Scientist: The target is a head decoration protein from Fusobacterium: MNLVKNVATYDTKVLKISGPLGKNFTLKSGEKTIQAGQLLSYDKETGKLVKYAKDTKLAFTIALEDADATSGDVPVLVAVPGTVFNSAEVKGADLESDFNVVKELWENGIILEEVK

The starting binder is an antibody Fv: VH: DVQLQESGPSLVKPSQTLSLTCSVTGDSVTSGSWSWIRKFPGNRLEYMGFVPVRGFTYYNPSLKSRISITRDTSKNQYYLDLNSVTTEDTATYYCANLNLDYWGQGTLVTVSA VL: DIVLTQSPATLSVTPGNSVSLSCRASQSVLKQLHWYQQKSHESPRLLIKYASELESGIPSRFSGSGSGTDFTLSINSVETEDFGMYFCQQGYSPTLTFGGGTKLEIK

Backbone model:
């Protein structure tokens, strides 16, 4: 059995602090690998997720798991409205210099918090 | 350019519901995120909450049991309802966008018997 | 709640002199700190966003600095229209909070 339920973690890395389990979206083919915590944008032309890019895309959600879209579209579990996510685990943006990410996530019902 | 205007009663009796309207012009109420803020006598500002573009309305935890923020897309308005008011809810109430760079004029609401 | 402590509470200055206003946060807010001016019977006016970015239309004599917990608003060569209340506001937590304000008044 390769899966352990994440009811509690044994190290201090906590990705999602609280909130709903999440929802599958499609990660667009060609986005290659992403890690849990990857900041994602919504591509309204295709209805698929792409990696966030400062100044060109809006922060929409955060990946809750690793995924690999190198060879095609793949499902990826993402944060949904009501999620509180550990700000230290956000990947794909520098929250110090990328000022709008926090508010863009709030507009999608996702809150960032520090864990001690 | 976005303009915001508060409207509603200036006097409310204790235990009643305070209801305010913010009229938005120059932008759609559905394409932005919209806030209520109040300023008490003595210059203390309190953020009350916001309704986001998507997802659930956020409320200041200190007000959560008494506050509701809603919107009406057909009128391009959003609303504040604050239940069970006391004299401590006397304040100037502002509507604003989430970034707090556009504010209404403010409306003074007095809670008095 | 993230508490913002502004100092001094009142600052008396002769026009032409420069001043600095302090805002200290109870925990890091990164650069999610903003400065507002409010004159009597007016709505708050955004001056500085994200600690140091001057809002469009605000005179260049206003500047901001800081990150994390310690922030400063500076006014170089205060003018008579600058007198009024100044508030800092954090935007890191969705429970947005404001400082208690600094009153800038003529000496």
């Amino acid at each position: 059995m390769n899966l352990v339920k994440n009811v509690a973690t044994y190290d201090t890395k906590v990705l999602k602090i609280s909130g709903p389990l999440g929802k599958n979206f499609t990660l667009k083919s060609g986005e290659k690998t992403i890690q849990a915590g990857q900041l994602l944008s919504y591509d309204k032309e295709t209805g698929k997720l792409v990696k966030y890019a400062k100044d060109t895309k809006l922060a929409f959600t955060i990946a809750l798991e690793d995924a690999d879209a190198t060879s095609g579209d793949v499902p990826v579990l993402v944060a949904v409205p009501g999620t509180v996510f550990n700000s230290a685990e956000v990947k794909g943006a520098d929250l110090e210099s990328d000022f709008n990410v926090v508010k863009e996530l709030w507009e999608n019902g996702i809150i960032l918090e520090e864990v001690k | 350019d976005v303009q915001l205007q508060e409207s509603g009663p200036s006097l409310v009796k204790p235990s009643q519901t305070l209801s305010l309207t913010c009229s938005v012009t120059g932008d759609s109420v559905t394409s932005g995120s919209w806030s209520w803020i109040r300023k008490f006598p003595g210059n203390r500002l309190e953020y009350m909450g916001f309704v986001p573009v998507r997802g659930f309305t956020y409320y200041n935890p200190s007000l959560k049991s008494r506050i509701s923020i809603t919107r009406d897309t057909s009128k391009n308005q959003y609303y504040l309802d604050l239940n069970s008011v006391t004299t401590e809810d006397t304040a100037t109430y502002y509507c604003a966008n989430l970034n707090l760079d556009y504010w209404g004029q403010g409306t003074l609401v007095t809670v008095s018997a | 709640d993230i508490v913002l402590t502004q100092s001094p509470a009142t600052l008396s200055v002769t026009p032409g002199n420069s001043v600095s206003l302090s805002c200290r946060a109870s925990q890091s807010v990164l650069k999610q700190l903003h400065w507002y001016q409010q004159k009597s019977h007016e709505s708050p006016r955004l001056l500085i966003k994200y600690a140091s970015e001057l809002e469009s239309g605000i005179p260049s004599r206003f500047s901001g600095s800081g990150s994390g917990t310690d922030f400063t608003l500076s006014i170089n060569s205060v003018e008579t229209e600058d007198f009024g209340m100044y508030f800092c506001q954090q935007g890191y937590s969705p429970t947005l909070t404001f400082g208690g304000g600094t009153k800038l008044e003529i000496k």

Where do they meet?

Colleague: The site centres on the target's helical V102, K103, W106 and E107, with loop residue F99 and strand residues I111 to E113 nearby. Both antibody chains surround W106, the heavy chain meets E107, and the light chain covers F99. Numbering runs sequentially along each chain, and residues I call heavy or light are the binder's. All structures and binding effects here are computed, not measured.

Scientist: What is the expected binding outcome of heavy F56→Y?

Colleague: Probably unchanged binding. This CDR-H2 phenylalanine only grazes the target's P81, and tyrosine finds no steady contact, so there seems little to lose. The starting design remains the running best.

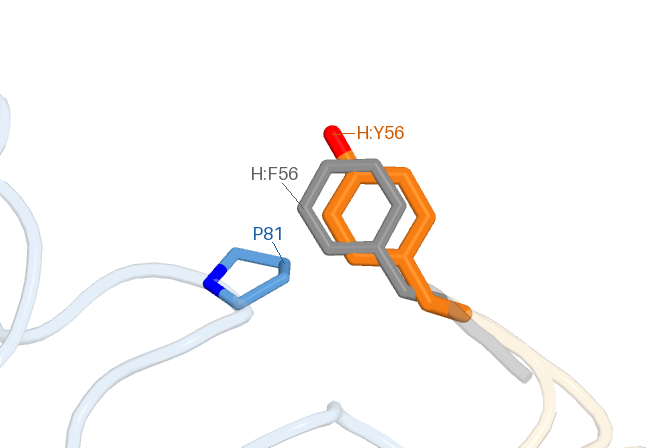
Heavy F56→Y beside target P81, with the old side chain gray, the new one orange and target residues blue. In every panel, a dashed line is a polar contact in that particular model; only those that persist from model to model count as bonds in the text.

Scientist: Would the binder bind better or worse after light S93→G and light P94→G?

Colleague: Far worse, by prediction, with no reliable placement on the target. In CDR-L3, light S93 only brushes the target's W106, but light P94 rests against W106 and I111. Adjacent glycines probably remove that packing and loosen the loop, though their effects can't be separated.

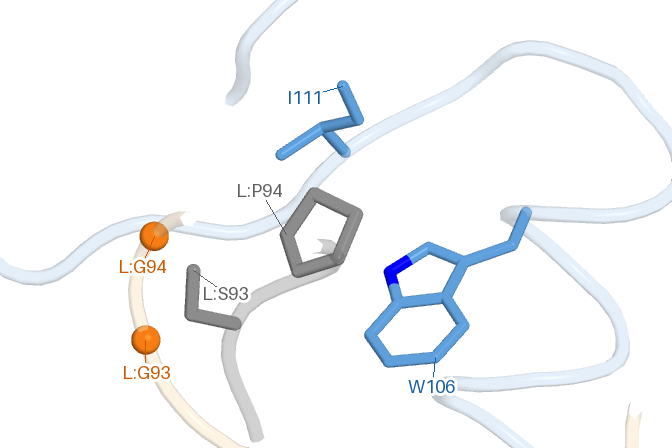
Light S93→G and P94→G overlaid on the earlier design's pose, with target W106 and I111.

Scientist: Is heavy S33→N a neutral change as far as binding goes?

Colleague: No, it's predicted to be detrimental. The CDR-H1 serine packs against the target's E107, and asparagine keeps that contact while adding a hydrogen bond. The contacts don't explain the loss, but an extra hydrogen bond is no guarantee of a gain. The serine stays.

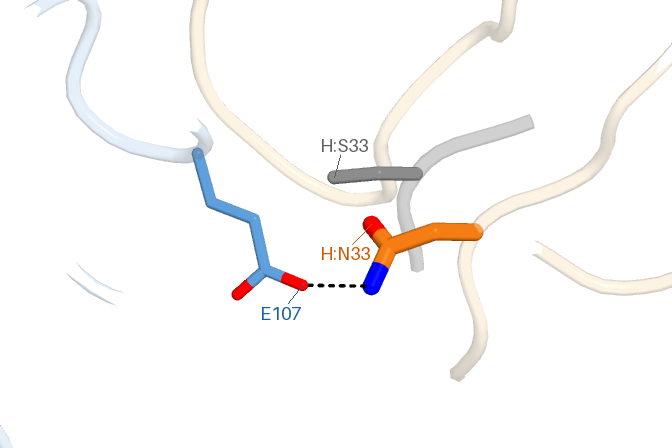
Heavy S33→N next to target E107.

Scientist: Does light L96→I impair binding?

Colleague: No, predicted binding is left intact. Leucine and isoleucine both lie against the target's W106 from CDR-L3, offering the same nonpolar bulk with different branching. Without a gain, the leucine is kept.

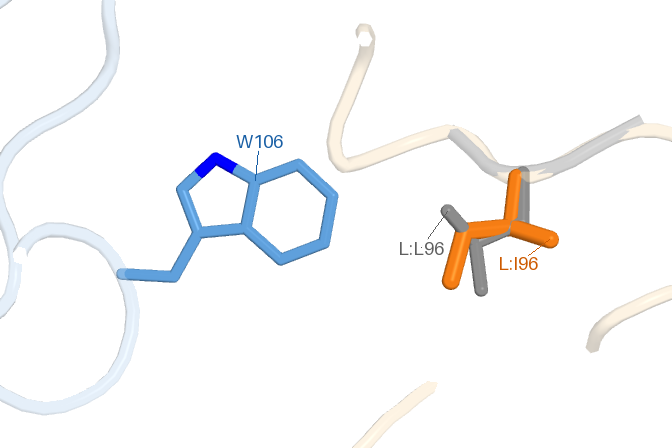
Light L96→I against target W106.

Scientist: What should we expect from light Y50→F?

Colleague: Probably unchanged binding. Either ring at this CDR-L2 position packs against the target's F99, which suggests the hydroxyl adds little. The running best is still the starting design.

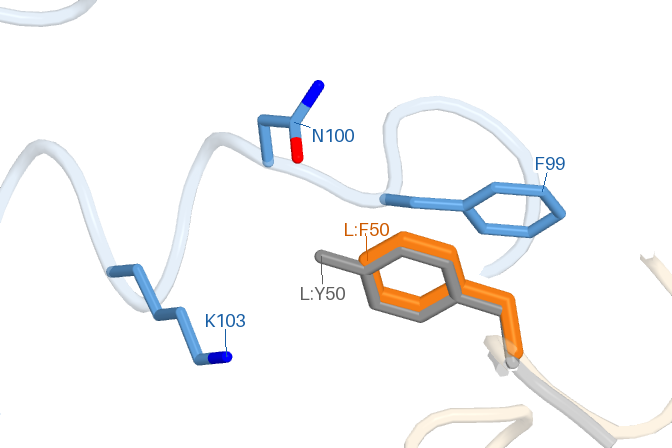
Light Y50→F with target F99, N100 and K103.

Scientist: Is binding better or worse with heavy R54→H and light P94→W?

Colleague: Far worse, apparently, and the prediction settles on no trustworthy pose. Heavy R54 in CDR-H2 hydrogen-bonds to the target's N108 and, backbone to backbone, to E107. Histidine has less reach, while tryptophan may be too large for the proline's place beside W106 and I111. Either could be responsible.

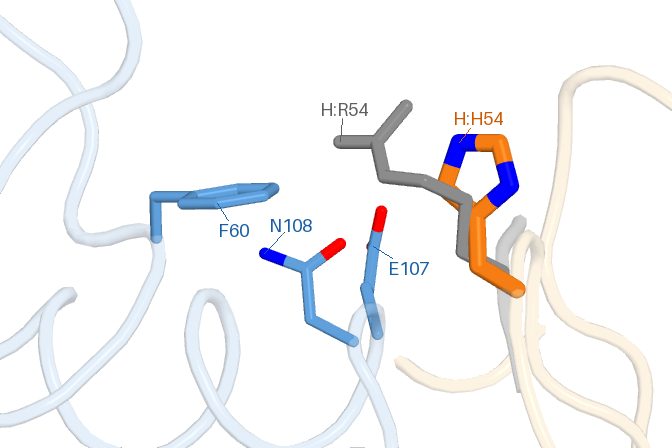
Heavy R54→H with target F60, E107 and N108.

Scientist: Are light E53→I and light Y92→F neutral together?

Colleague: No, they're predicted to be beneficial, and this candidate becomes the running best. Light 53 in CDR-L2 still touches the target's F99, now with a nonpolar side chain that should suit the ring better than a carboxylate. In CDR-L3, light Y92 hydrogen-bonds to the target's S87 and contacts E114, whereas phenylalanine settles against S87, L112 and E113.

Backbone hydrogen bonds also appear from heavy V53 to the target's E107 and from light S28 to E114, while heavy R54 loses its backbone bond and heavy Y58 leaves I111. Neither mutation can take the credit alone.

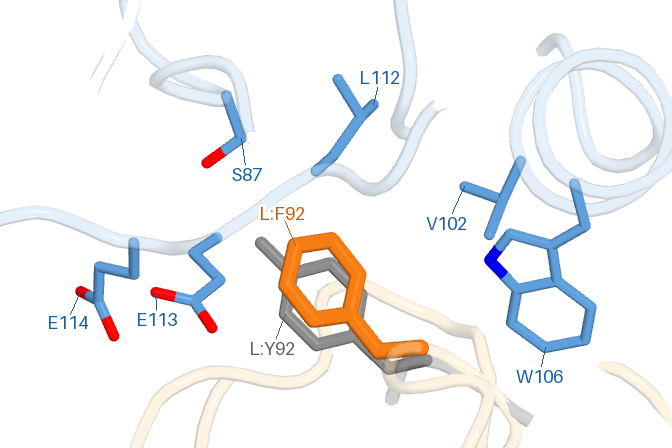
Light Y92→F among target S87, V102, W106, L112, E113 and E114.

Scientist: Do heavy F50→Y and heavy F56→Y impair binding?

Colleague: Yes, predicted binding is impaired, so neither is kept. Heavy F50 in CDR-H2 packs against the target's W106, but tyrosine hardly reaches it. Heavy Y56 keeps the contact with P81 and adds G82. Since heavy F56→Y is neutral in the starting design, I suspect the weakened W106 contact, although this background differs.

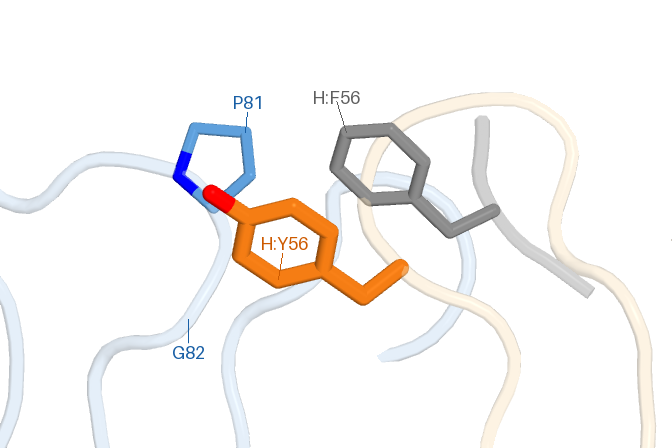
Heavy F56→Y beside target P81 and G82.

Scientist: What is the expected outcome of heavy N99→S with light F92→Y?

Colleague: Probably diminished binding. Serine in CDR-H3 preserves the asparagine's hydrogen bond to the target's K103. The restored light tyrosine trades S87, L112 and E113 for E114, and the backbone bonds from heavy V53 and light S28 disappear. That points toward light 92 without isolating it. The running best holds.

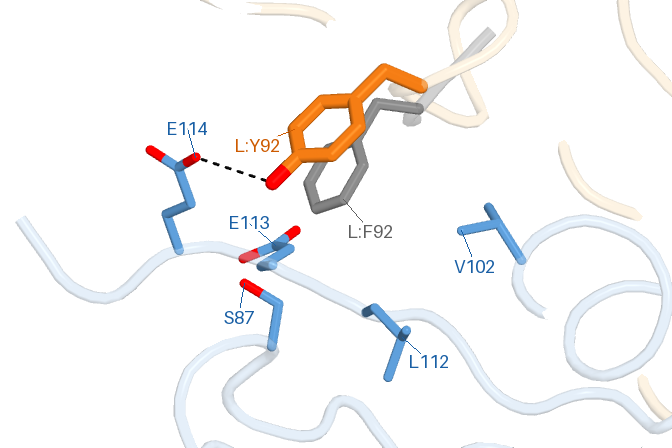
Light F92→Y with target S87, V102, L112, E113 and E114.

Scientist: Would it bind better or worse after light G91→S?

Colleague: Worse, according to the prediction, so glycine stays. This CDR-L3 residue only skims the target's V102 and W106, and serine merely adds a faint touch on K103. The contacts explain little; perhaps the loop needs glycine's small size or backbone freedom.

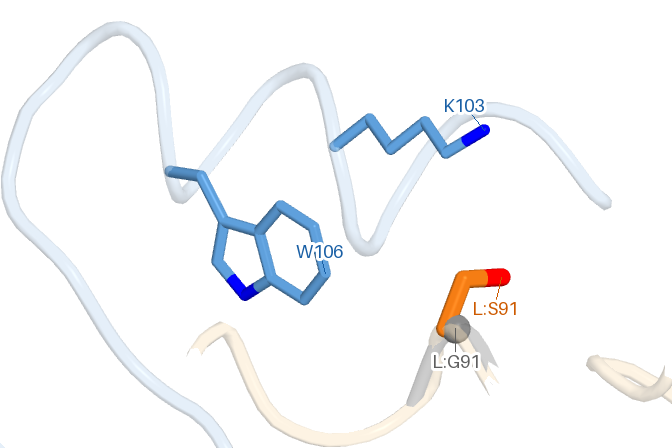
Light G91→S near target K103 and W106.

Scientist: Is light L96→M a neutral change?

Colleague: No, it's computed to be beneficial, and it joins the running best. Methionine packs against the target's W106 just as leucine does. Its longer, flexible, unbranched side chain may fit the indole ring more closely than either leucine or isoleucine. Meanwhile, heavy L98 gains contact with the target's K103, and heavy N99 loses its hydrogen bond to that lysine.

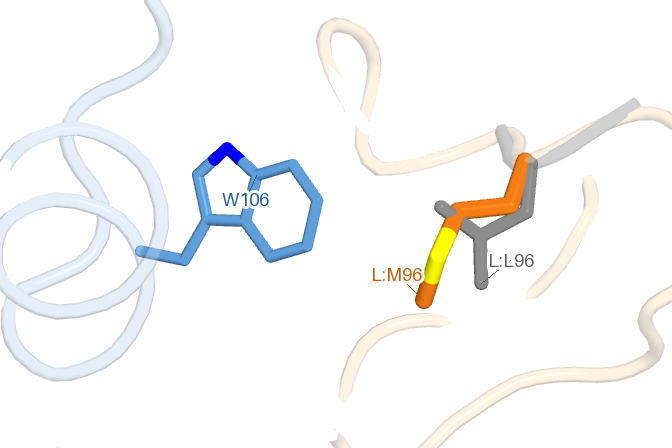
Light L96→M against target W106.

Scientist: Do heavy L98→Q and light Y50→L impair binding?

Colleague: Yes, predicted binding is severely impaired, and both are dropped. Heavy L98 in CDR-H3 lies against the target's K103 and W106, but the polar glutamine retains only K103. Light L50 touches S97 and D98 as well as F99, while light K31 slips off F99. Losing nonpolar contact with W106 and ring contact with F99 could both cost something.

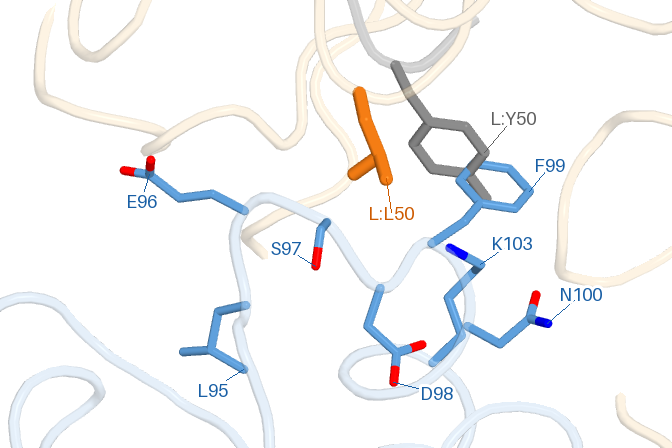
Light Y50→L beside the target stretch from L95 to N100, and K103.

Scientist: What do you expect from light P94→R?

Colleague: Probably greatly diminished binding, so proline stays. Arginine still contacts the target's W106 and I111, though heavy F56 leaves P81 and heavy N99 leaves K103. A flexible, charged residue presumably replaces a compact, rigid ring poorly on this nonpolar patch. Here the mutation stands alone, and it fits the large predicted losses in the candidates carrying glycine or tryptophan.

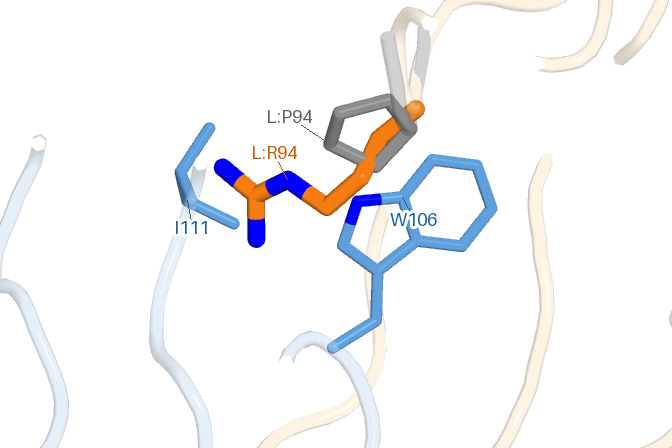
Light P94→R with target W106 and I111.

Scientist: Is binding better or worse after light G91→P and light F92→Y?

Colleague: Far worse, the prediction says, and neither is kept. Proline, like glycine, only skims the target's V102 and W106, but tyrosine makes just glancing contacts where phenylalanine packs against S87, L112 and E113. The backbone bonds from heavy V53 and light S28 vanish too. Proline may distort the loop, though the pair leaves each mutation's share unknown.

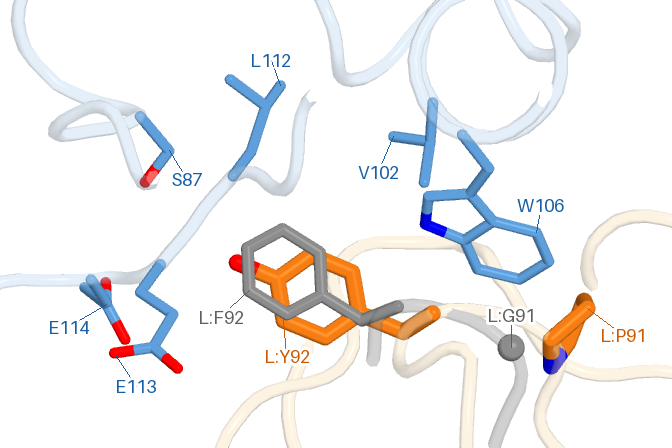
Light G91→P and F92→Y with target S87, V102, W106, L112, E113 and E114.

Scientist: Is light F92→L neutral?

Colleague: No, it's expected to be detrimental, so phenylalanine stays. Leucine gives up the packing against the target's S87, L112 and E113, and only brushes V102 and W106. Being nonpolar seems insufficient here; the ring's reach and flat shape probably matter.

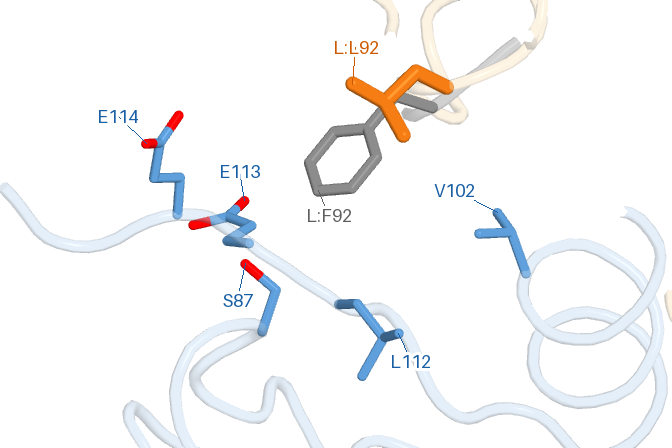
Light F92→L with target S87, V102, L112, E113 and E114.

Scientist: Do heavy V53→I and light Y50→L impair binding?

Colleague: Yes, modelled binding is impaired, and the running best holds. Isoleucine in CDR-H2 still packs against the target's E107 but lacks the valine's backbone hydrogen bond. Light L50 again spreads over S97, D98 and F99, and light K31 again leaves F99. That recurring shift hints that light 50 prefers a ring, but leucine never appears alone.

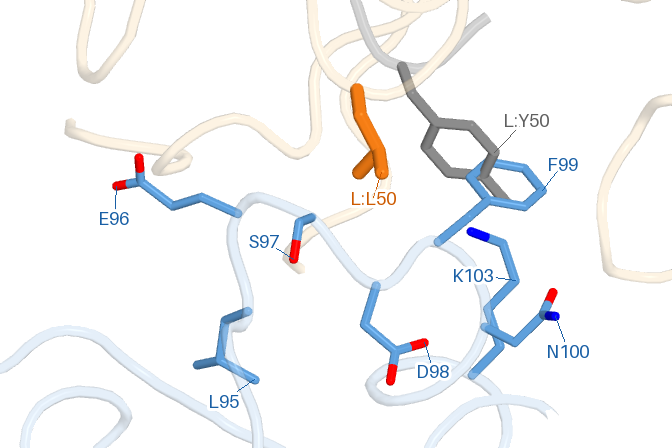
Light Y50→L with target L95, E96, S97, D98, F99, N100 and K103.

Scientist: What is the expected outcome of heavy R54→P with light L30→I?

Colleague: Probably unchanged binding, so neither is adopted. In the running best, heavy R54 only grazes the target's E107 and N108, and proline still grazes E107. Isoleucine in CDR-L1 keeps the leucine's packing against L95 and E96. Heavy V53 loses its hold on E107, but heavy S33 and L98 pick up contact there, perhaps compensating.

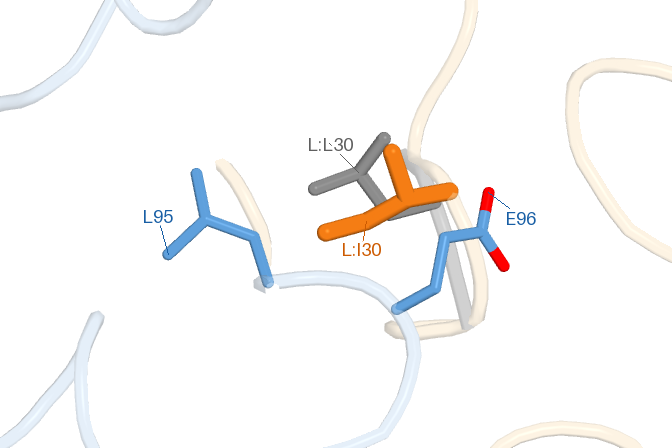
Light L30→I beside target L95 and E96.

Scientist: Which design is best overall?

Colleague: The one carrying light E53→I, Y92→F and L96→M, which is predicted to bind far better than the start, with a confidently modelled interface: VH: DVQLQESGPSLVKPSQTLSLTCSVTGDSVTSGSWSWIRKFPGNRLEYMGFVPVRGFTYYNPSLKSRISITRDTSKNQYYLDLNSVTTEDTATYYCANLNLDYWGQGTLVTVSA VL: DIVLTQSPATLSVTPGNSVSLSCRASQSVLKQLHWYQQKSHESPRLLIKYASILESGIPSRFSGSGSGTDFTLSINSVETEDFGMYFCQQGFSPTMTFGGGTKLEIK

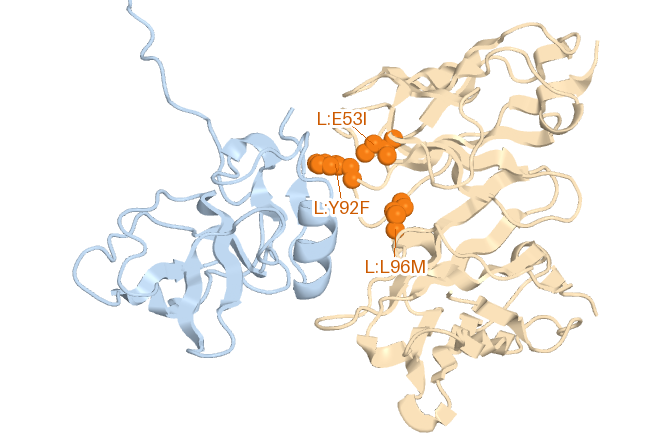
The whole final complex, with the target pale blue, the binder pale orange and side chains that differ from the start as orange spheres.

Scientist: So what does this target want from a binder?

Colleague: The predictions favor nonpolar packing around the target's W106, from heavy F50, heavy L98, a rigid light P94 and a flexible light M96. They favor phenylalanine at light 92 against S87, L112 and E113, with glycine before it. The target's F99 appears to suit tyrosine or phenylalanine at light 50, and possibly a nonpolar side chain at light 53. By E107, the preference is for a small heavy S33, with heavy V53 offering a backbone hydrogen bond.

Heavy 54, heavy 56 and light 30 appear more tolerant. The predictions argue against replacing light P94, enlarging light G91 or heavy S33, or putting leucine at light 92. Less certainly, because those mutations come in pairs, they also discourage a hydroxyl on light F92 or heavy F50, a polar residue at heavy 98, and losing the ring at light 50.